The target was the Stress responsive A/B Barrel Domain protein.

Target sequence: MPATPSLRHVVLFAFKSDASQEAVDAVVADFGRLPAEIPVIAAYEWGTNVSPEGLNQGFTHCFTLTFASDADRDAYLVHPAHQRFVSTLGSCLERSLVVDYWTRP

Starting nanobody, numbered sequentially along its chain: EVQLVESGGGLVQPGRSLTLSCAASGFTVSKYIMGWYRQAPGKQRELVAAIRGDTTWYADSVKGRFTISRDNAKNSIYLQMNSLRPEDTALYYCARIAYVGILLDYVWGQGTQVTVSS

Backbone model:
């Protein structure tokens, strides 16, 4: 039987050139606290770009969240912990890129 | 012009019910995250309930008592408040919540007062 698809929420961050390492590290730490605060996050992982191809377009950090459903993803988006996290990003983040997709067999 | 107009607040006794309404103009409510916030005297404004598509979220303090809903034909959202308690006393705001890039963009109504008191 086919597995039930999951919803992936993939977030790429490009930080301002003048963002301190401390500010960048704080964003990573803050994002990493969300799974404990927002139970609908079924899985969470992150990392920094190690691709040698030079095609990352300034995006250095990738965060991948897994949700069981689009309803769970929507609950995450409206959750106060997520809103609070987003409200802190404008001082150090240059750009973000977000892709949501259903997993395929 | 984007506007949100709340109505339905008032003075009610504990245990009673009240329905708040929020009529939106200048945009389509079904295309956005919509929410009810409240602010009690001396407290920070807090999200009470939110709706996006068919998904709702509720603060723990109101789960099971409050229900948010949307009427697309009237371009409105509602908050049904049952089993009201004195701690529900607050100014209630309707809000449109949008993520614009990495920023939150809020549109607020003027608020409607709910007072729960003997």
């Amino acid at each position: 039987m086919p597995a039930t698809p999951s919803l992936r929420h993939v977030v790429l961050f490009a930080f301002k050139s003048d963002a301190s390492q401390e500010a960048v590290d704080a964003v990573v730490a803050d994002f990493g606290r969300l799974p404990a605060e927002i139970p609908v996050i079924a899985a969470y992982e992150w990392g920094t770009n190690v691709s040698p191809e030079g095609l990352n377009q300034g995006f250095t950090h990738c965060f991948t969240l897994t949700f069981a459903s689009d309803a769970d993803r929507d609950a995450y988006l409206v959750h106060p912990a997520h809103q609070r996290f987003v409200s802190t990003l404008g001082s150090c983040l240059e750009r973000s890129l977000v892709v949501d997709y259903w997993t395929r067999p | 012009e984007v506007q949100l107009v709340e109505s339905g607040g008032g003075l009610v006794q504990p245990g009673r019910s009240l329905t708040l309404s929020c009529a939106a103009s200048g945009f389509t409510v079904s295309k956005y995250i919509m929410g009810w916030y409240r602010q009690a005297p001396g407290k920070q404004r807090e999200l009470v309930a939110a709706i996006r598509g068919d998904t709702t979220w509720y603060a723990d303090s109101v789960k099971g008592r409050f229900t948010i809903s949307r009427d697309n034909a009237k371009n409105s959202i509602y908050l049904q408040m049952n089993s009201l308690r004195p701690e529900d006393t607050a100014l209630y705001y309707c809000a449109r919540i949008a993520y614009v890039g990495i920023l939150l963009d809020y549109v607020w109504g003027q608020g409607t007062q709910v007072t729960v008191s003997s």

Nothing was measured in a laboratory: the structures and the effect of every edit were predicted by computer.

The first variant was T55V/I102T/Y106D. Due to these edits, the predicted interaction was severely undermined. In the starting binder, T55 of CDR2 had rested against target D74 and A75, while in CDR3, I102 lay on target L93 and S96 and Y106 hydrogen-bonded to target Q83. The variant could not be placed reliably on the target, and no single edit could be blamed. The starting design remained the baseline.

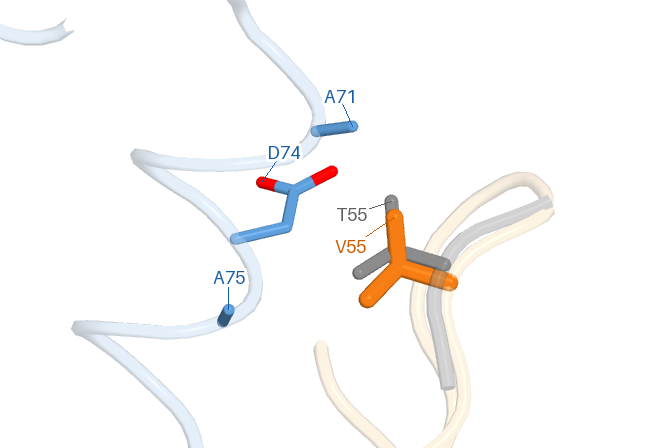
T55V is shown with the old side chain in gray, the new one in orange and target A71, D74 and A75 in blue. Here and below, any dashes link polar atoms that lie close in one sampled model; the text follows the consensus of the predictions, so the two can differ.

W57N/Y99W/G101N could be thought of as a large downgrade to predicted binding. The binder lost the broad CDR2 ring that had covered target V78 and P80. In CDR3, a bulkier ring replaced the tyrosine fitted against target L77, H82 and V86, and a glycine that grazed target S96 acquired a side chain. Either lost packing or crowding might have been responsible, but no dependable arrangement emerged to tell them apart.

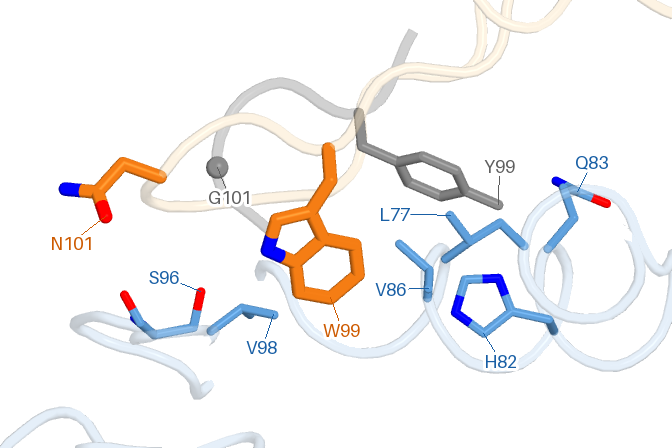
Y99W and G101N are shown with target L77, H82, Q83, V86, S96 and V98.

Carrying G53R, the nanobody was predicted to be a stronger binder than the baseline. This CDR2 glycine had made no consistent contact, whereas the arginine formed salt bridges with target D70 and D74. Reaching that acidic patch apparently outweighed both the nearby positive charge of target R73 and the loss of packing between binder A50 and target V78. The edit was carried forward.

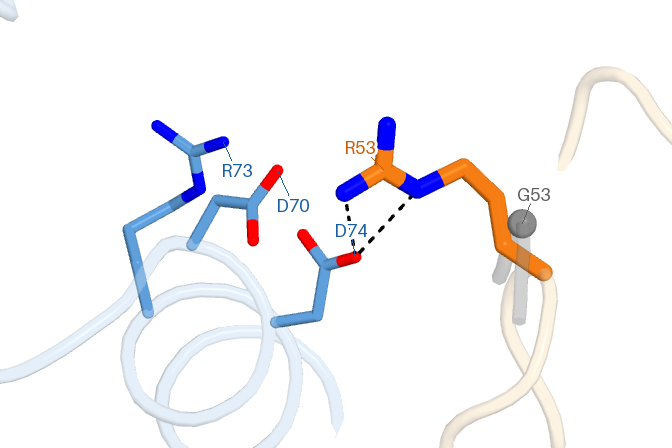
G53R is shown with target D70, R73 and D74.

The binder was next altered by Y99T, and its modelled grip was greatly loosened. The CDR3 tyrosine had lain against target H82 and V86 while hydrogen-bonding to H82 and the backbone of target L77. Threonine also has a hydroxyl, but it was probably too short to fill the space of the ring. No credible bound position was found.

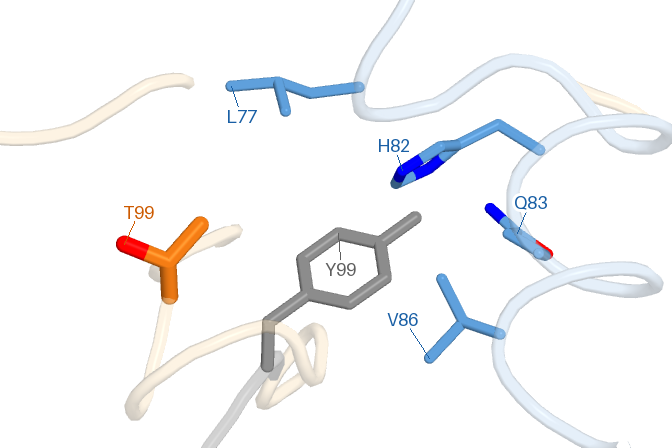
Y99T is shown with target L77, H82, Q83 and V86.

Due to W57E, the computed interaction was badly undermined. The binder's tryptophan had rested on target P80, a favorable kind of pairing in which a proline ring meets an aromatic face. Glutamate offered a charge and much less nonpolar surface, which may explain why the variant had no well-defined place on the target.

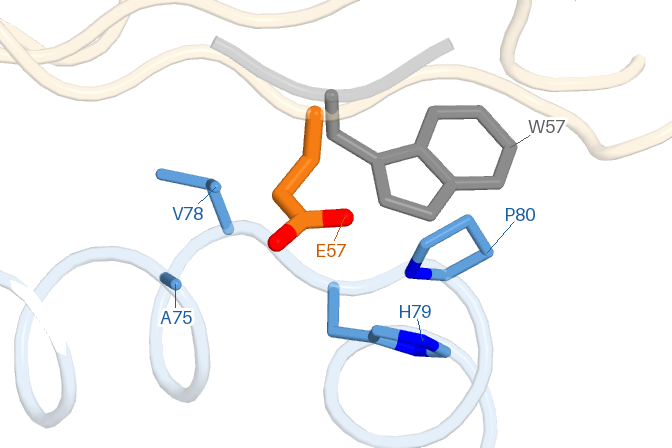
W57E is shown with target A75, V78, H79 and P80.

Y99L amounted to a steep downgrade in expected binding. Leucine preserved hydrophobic character where the binder's tyrosine had met target L77, H82 and V86, but it had neither a flat ring nor a hydroxyl. The complex could no longer be modelled with confidence, suggesting that hydrophobicity alone was insufficient here.

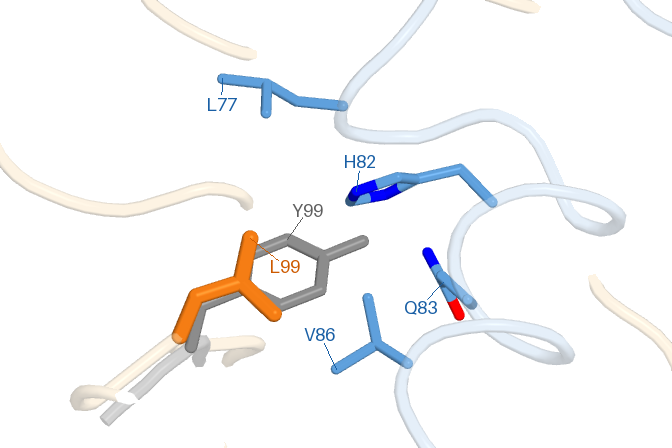
Y99L is shown with target L77, H82, Q83 and V86.

With T55K/W57Y/Y106F, the nanobody was predicted to bind far more weakly than the baseline. A long lysine replaced the compact threonine beside target D74 and A75, the ring over target P80 became smaller, and binder position 106 lost the hydroxyl suited to bonding with target Q83. The aromatic exchanges were conservative on paper, but with no trustworthy structure their effects could not be separated from that of the lysine.

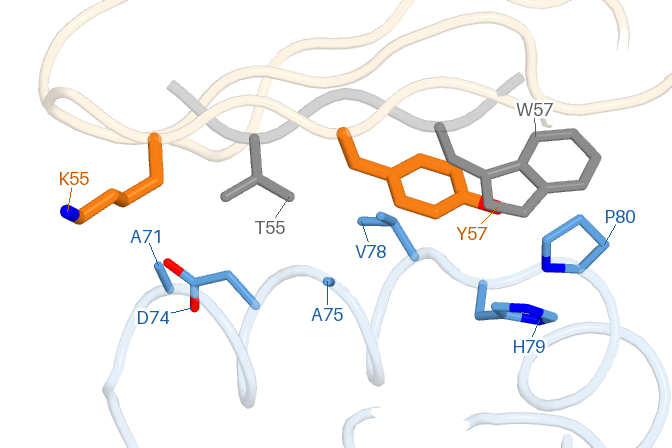
W57Y and T55K are shown with target A71, D74, A75, V78, H79 and P80.

The binder was then altered by T28A/W57E/I102P, which sharply loosened its predicted hold and left its placement uncertain. Binder T28, in CDR1, had no regular partner, while I102 had lain along target L93, R95 and S96. Since W57E had been very damaging alone, the result said little about the other edits. The baseline still carried only G53R.

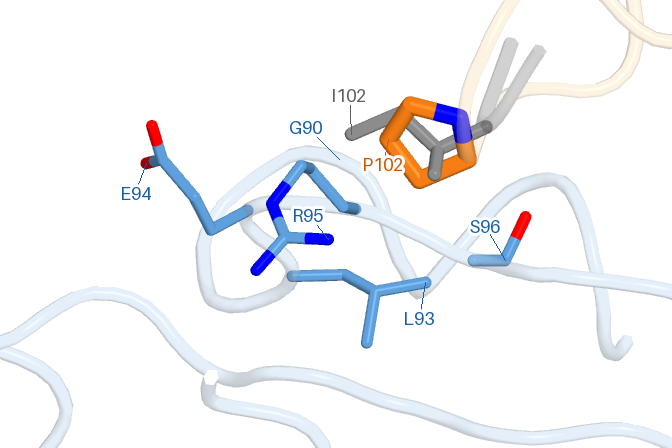
I102P is shown with target G90, L93, E94, R95 and S96.

Due to R52L, the modelled interaction was reinforced. The CDR2 arginine had packed against target D74 and formed a salt bridge with it. Leucine kept the packing and extended it to target L77 and V78, and binder W57 regained contact with V78. The salt bridge was lost, as was that between binder R53 and target D70, so a nonpolar fit against this helix seemed to be worth more than the charge pairing. R52L joined the baseline.

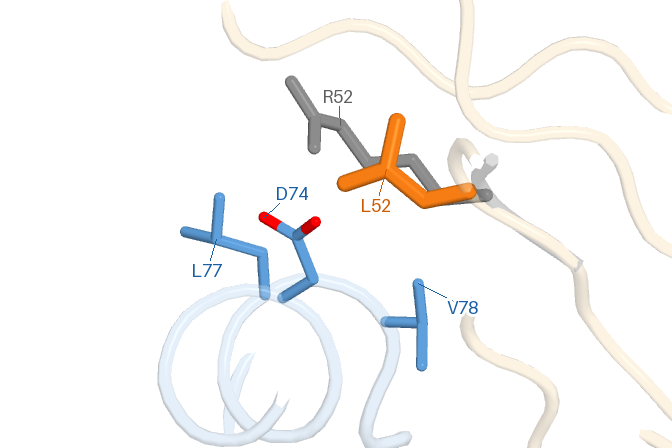
R52L is shown with target D74, L77 and V78.

R53N/L103G/L104M could be regarded as an upgrade to predicted binding. Binder N53 exchanged the salt bridge to target D74 for a hydrogen bond and no longer held a positive charge near target R73. In CDR3, M104 kept the leucine's contacts with target Q83 and S87 and added V86, which binder position 103 only brushed before and after.

The neighboring residues also adjusted. The backbone of binder G101 bonded to target S96, binder I102 left S96 and gained a main-chain hydrogen bond with target G90, and binder Y99 came against target Q83. The new glycine may have let the loop settle, although no edit could be credited separately. All three were carried forward.

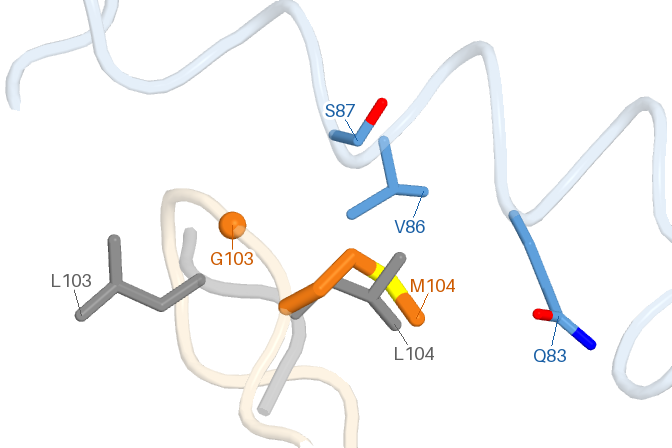
L104M and L103G are shown with target Q83, V86 and S87.

Carrying W57E, the nanobody was expected to be a much weaker binder than this new baseline. The glutamate touched target A75, V78 and H79, but the tryptophan's contact with target P80 was gone. Binder I33 in CDR1 parted from target L77, and binder I97 and Y99 from target Q83, which the framework's L47 now touched. The new contacts appeared to be poor compensation for an aromatic face on the proline.

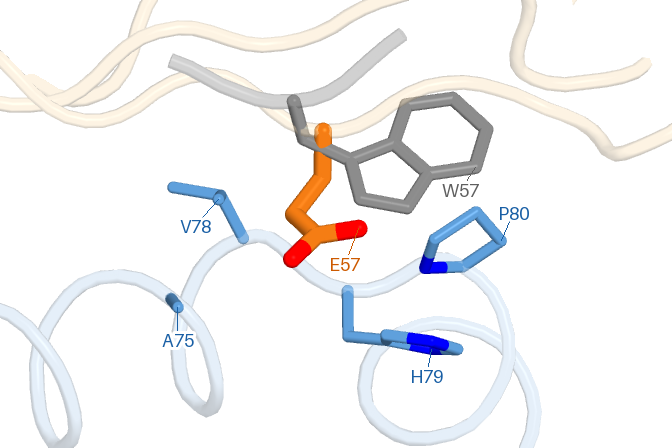
W57E is shown with target A75, V78, H79 and P80.

The binder was altered by I97P, and its computed grip slackened greatly. The proline, near the start of CDR3, still touched target Q83 as isoleucine had. However, binder Y99 lost its packing on target L77 and its hydrogen bonds to target H82 and the L77 backbone. Proline restricts the main chain and lacks an amide hydrogen, so it probably distorted the loop that presented the ring.

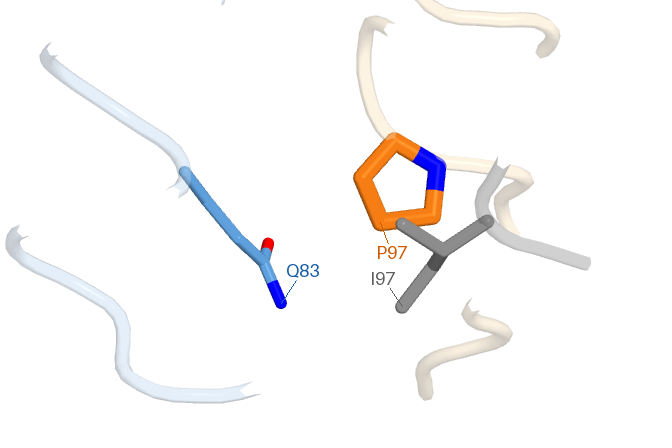
I97P is shown with target Q83.

After T55V, the predicted interaction was essentially undisturbed. Valine has nearly the shape of threonine, with a methyl in place of the hydroxyl, and it retained the contacts with target D74 and A75 while adding A71. The hydroxyl therefore seemed dispensable, at least in this background. With no clear gain, the baseline kept T55.

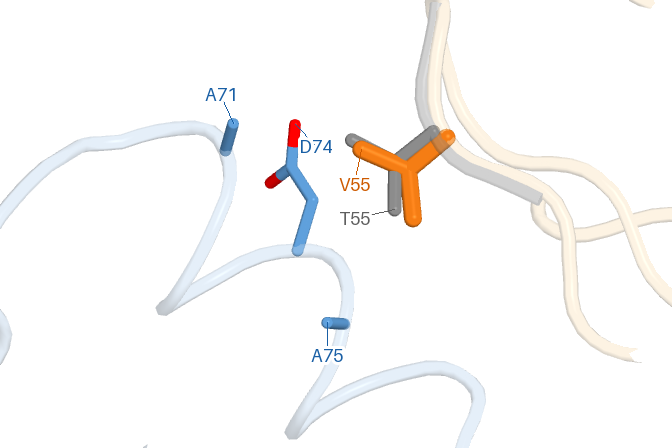
T55V is shown with target A71, D74 and A75.

W57L represented a major downgrade to modelled binding. Leucine still reached target P80 and also touched V78 and H79, while binder I97 lost contact with target Q83. Those changes alone did not explain so large a decline. One reading was that the breadth and flatness of tryptophan mattered in a way that a branched aliphatic group could not reproduce.

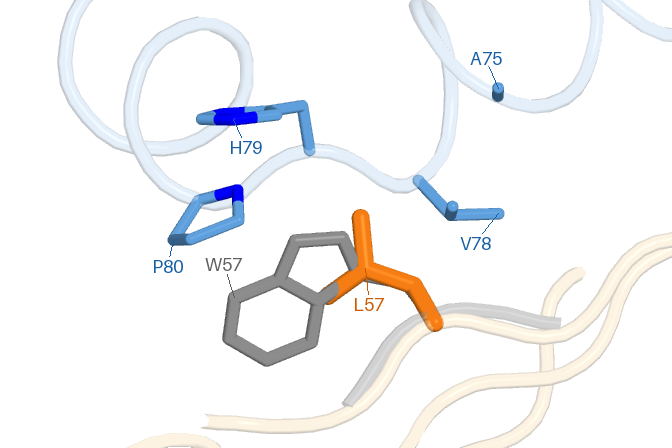
W57L is shown with target A75, V78, H79 and P80.

Bearing I97G, the nanobody was predicted to be a weaker binder than the baseline. Removing the side chain ended its contact with target Q83, and binder Y99 also drew away from Q83. Binder M104 left target V86, and binder I102 lost its backbone bond to target G90 while gaining contact with target L89. The isoleucine probably helped to brace CDR3, though removing it cost less than substituting proline.

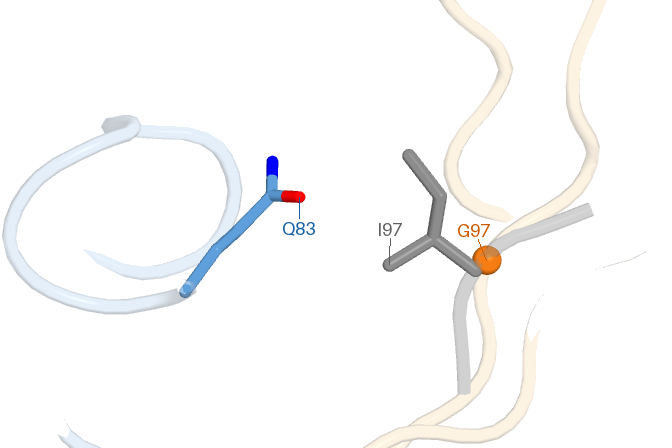
I97G is shown with target Q83.

The binder was altered by N53R/W57E/I102P, which left its predicted grip far looser. Arginine restored the salt bridge to target D74, along with the like-charge approach to target R73. Proline kept the backbone bond to target G90 and the contact with L93 but gave up target E94 and R95. Glutamate again traded target P80 for A75, V78 and H79, and packing on target L77 and Q83 thinned as it had with W57E alone. That edit could have accounted for the decline.

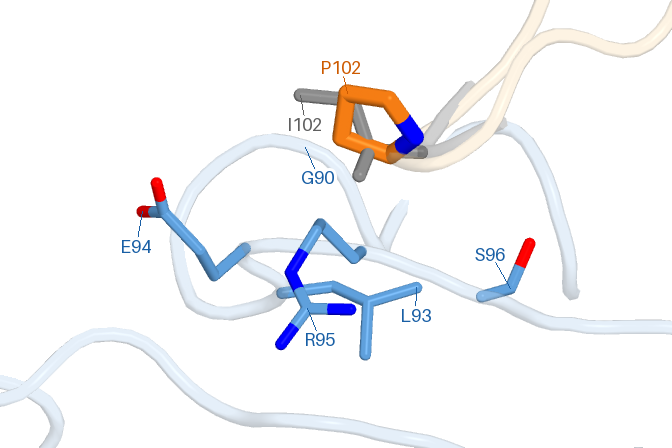
I102P is shown with target G90, L93, E94, R95 and S96.

With Y99F, the computed interaction was left about as it had been. Phenylalanine could not make the tyrosine's hydrogen bonds and no longer touched target Q83, and binder I102 lost contact with target E94. Yet the ring stayed against target L77, H82 and V86. Set beside the threonine and leucine results, this suggested that the aromatic ring did most of the work. The baseline retained Y99.

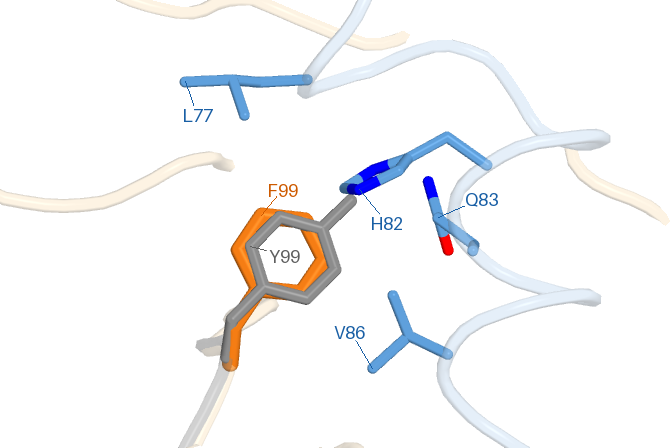
Y99F is shown with target L77, H82, Q83 and V86.

I51P could be thought of as a severe downgrade to expected binding. The CDR2 isoleucine had only skimmed target V78, so direct contact hardly explained why the variant lacked a convincing bound arrangement. More likely, proline disturbed the binder's backbone where it led into L52 and N53.

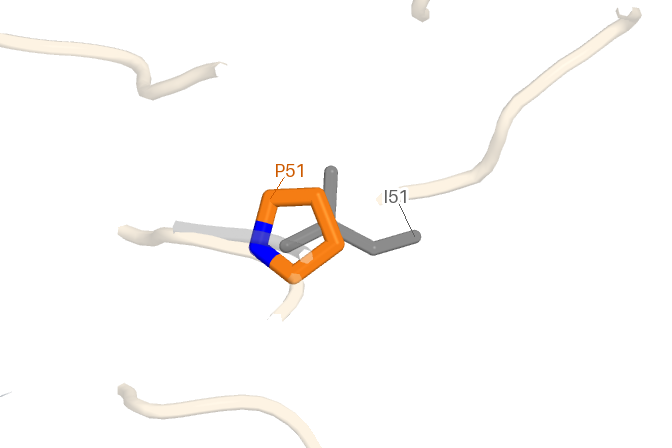
I51P is shown laid onto the baseline's pose, with no target residue near enough to be drawn.

Carrying L52Q/W57F/G101Q, the nanobody was predicted to bind much more weakly than the baseline. Binder Q52 kept target D74 but lost L77 and V78, and binder F57 met target P80 with a smaller ring. Binder Q101 retained its backbone bond to target S96 and added a bond to that residue's main chain. Elsewhere, binder I97 and Y99 left target Q83, and the bond from binder I102 to target G90 gave way to simple packing. Reduced nonpolar coverage was a plausible cause, but none of these edits was tested alone.

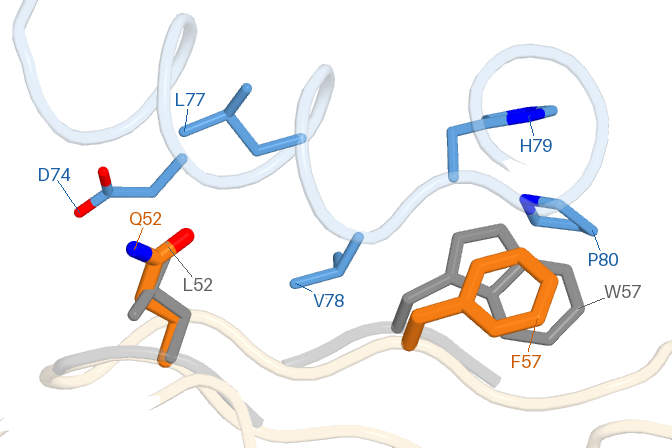
L52Q and W57F are shown with target D74, L77, V78, H79 and P80.

The best design overall carried R52L/G53N/L103G/L104M relative to the start. Its predicted binding was far better than that of the starting nanobody, and its interface was modelled with confidence.

Final sequence: EVQLVESGGGLVQPGRSLTLSCAASGFTVSKYIMGWYRQAPGKQRELVAAILNDTTWYADSVKGRFTISRDNAKNSIYLQMNSLRPEDTALYYCARIAYVGIGMDYVWGQGTQVTVSS

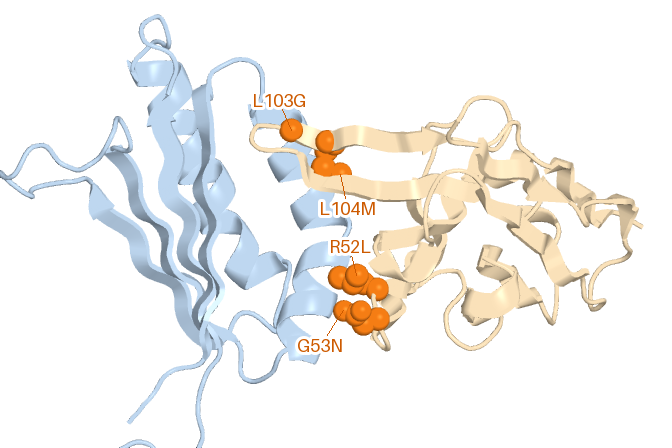
The whole final complex is shown with the target in pale blue, the binder in pale orange and the side chains that differ from the start as orange spheres.

Against this target, the predictions favored a binder anchored on the helical surface by aromatic rings. Binder position 57 was best served by tryptophan over target P80, and position 99 by tyrosine or phenylalanine against target L77, H82 and V86. In CDR2 they also favored leucine at 52 for target L77 and V78, a polar side chain at 53 able to reach target D74, and a compact threonine or valine at 55.

In CDR3, the favored arrangement had isoleucine at 97 against target Q83, which also received hydrogen bonds from binder Y106 and framework Y37. Binder G103 and M104, supported only as a set with N53, accompanied packing on target V86 and S87 and hydrogen bonds from the loop's backbone to target G90 and S96. The predictions disfavored acidic or aliphatic replacements for binder W57, nonaromatic residues at 99, glycine at 97, and proline at 51 or 97, where the backbone appeared to hold the contacting side chains in place.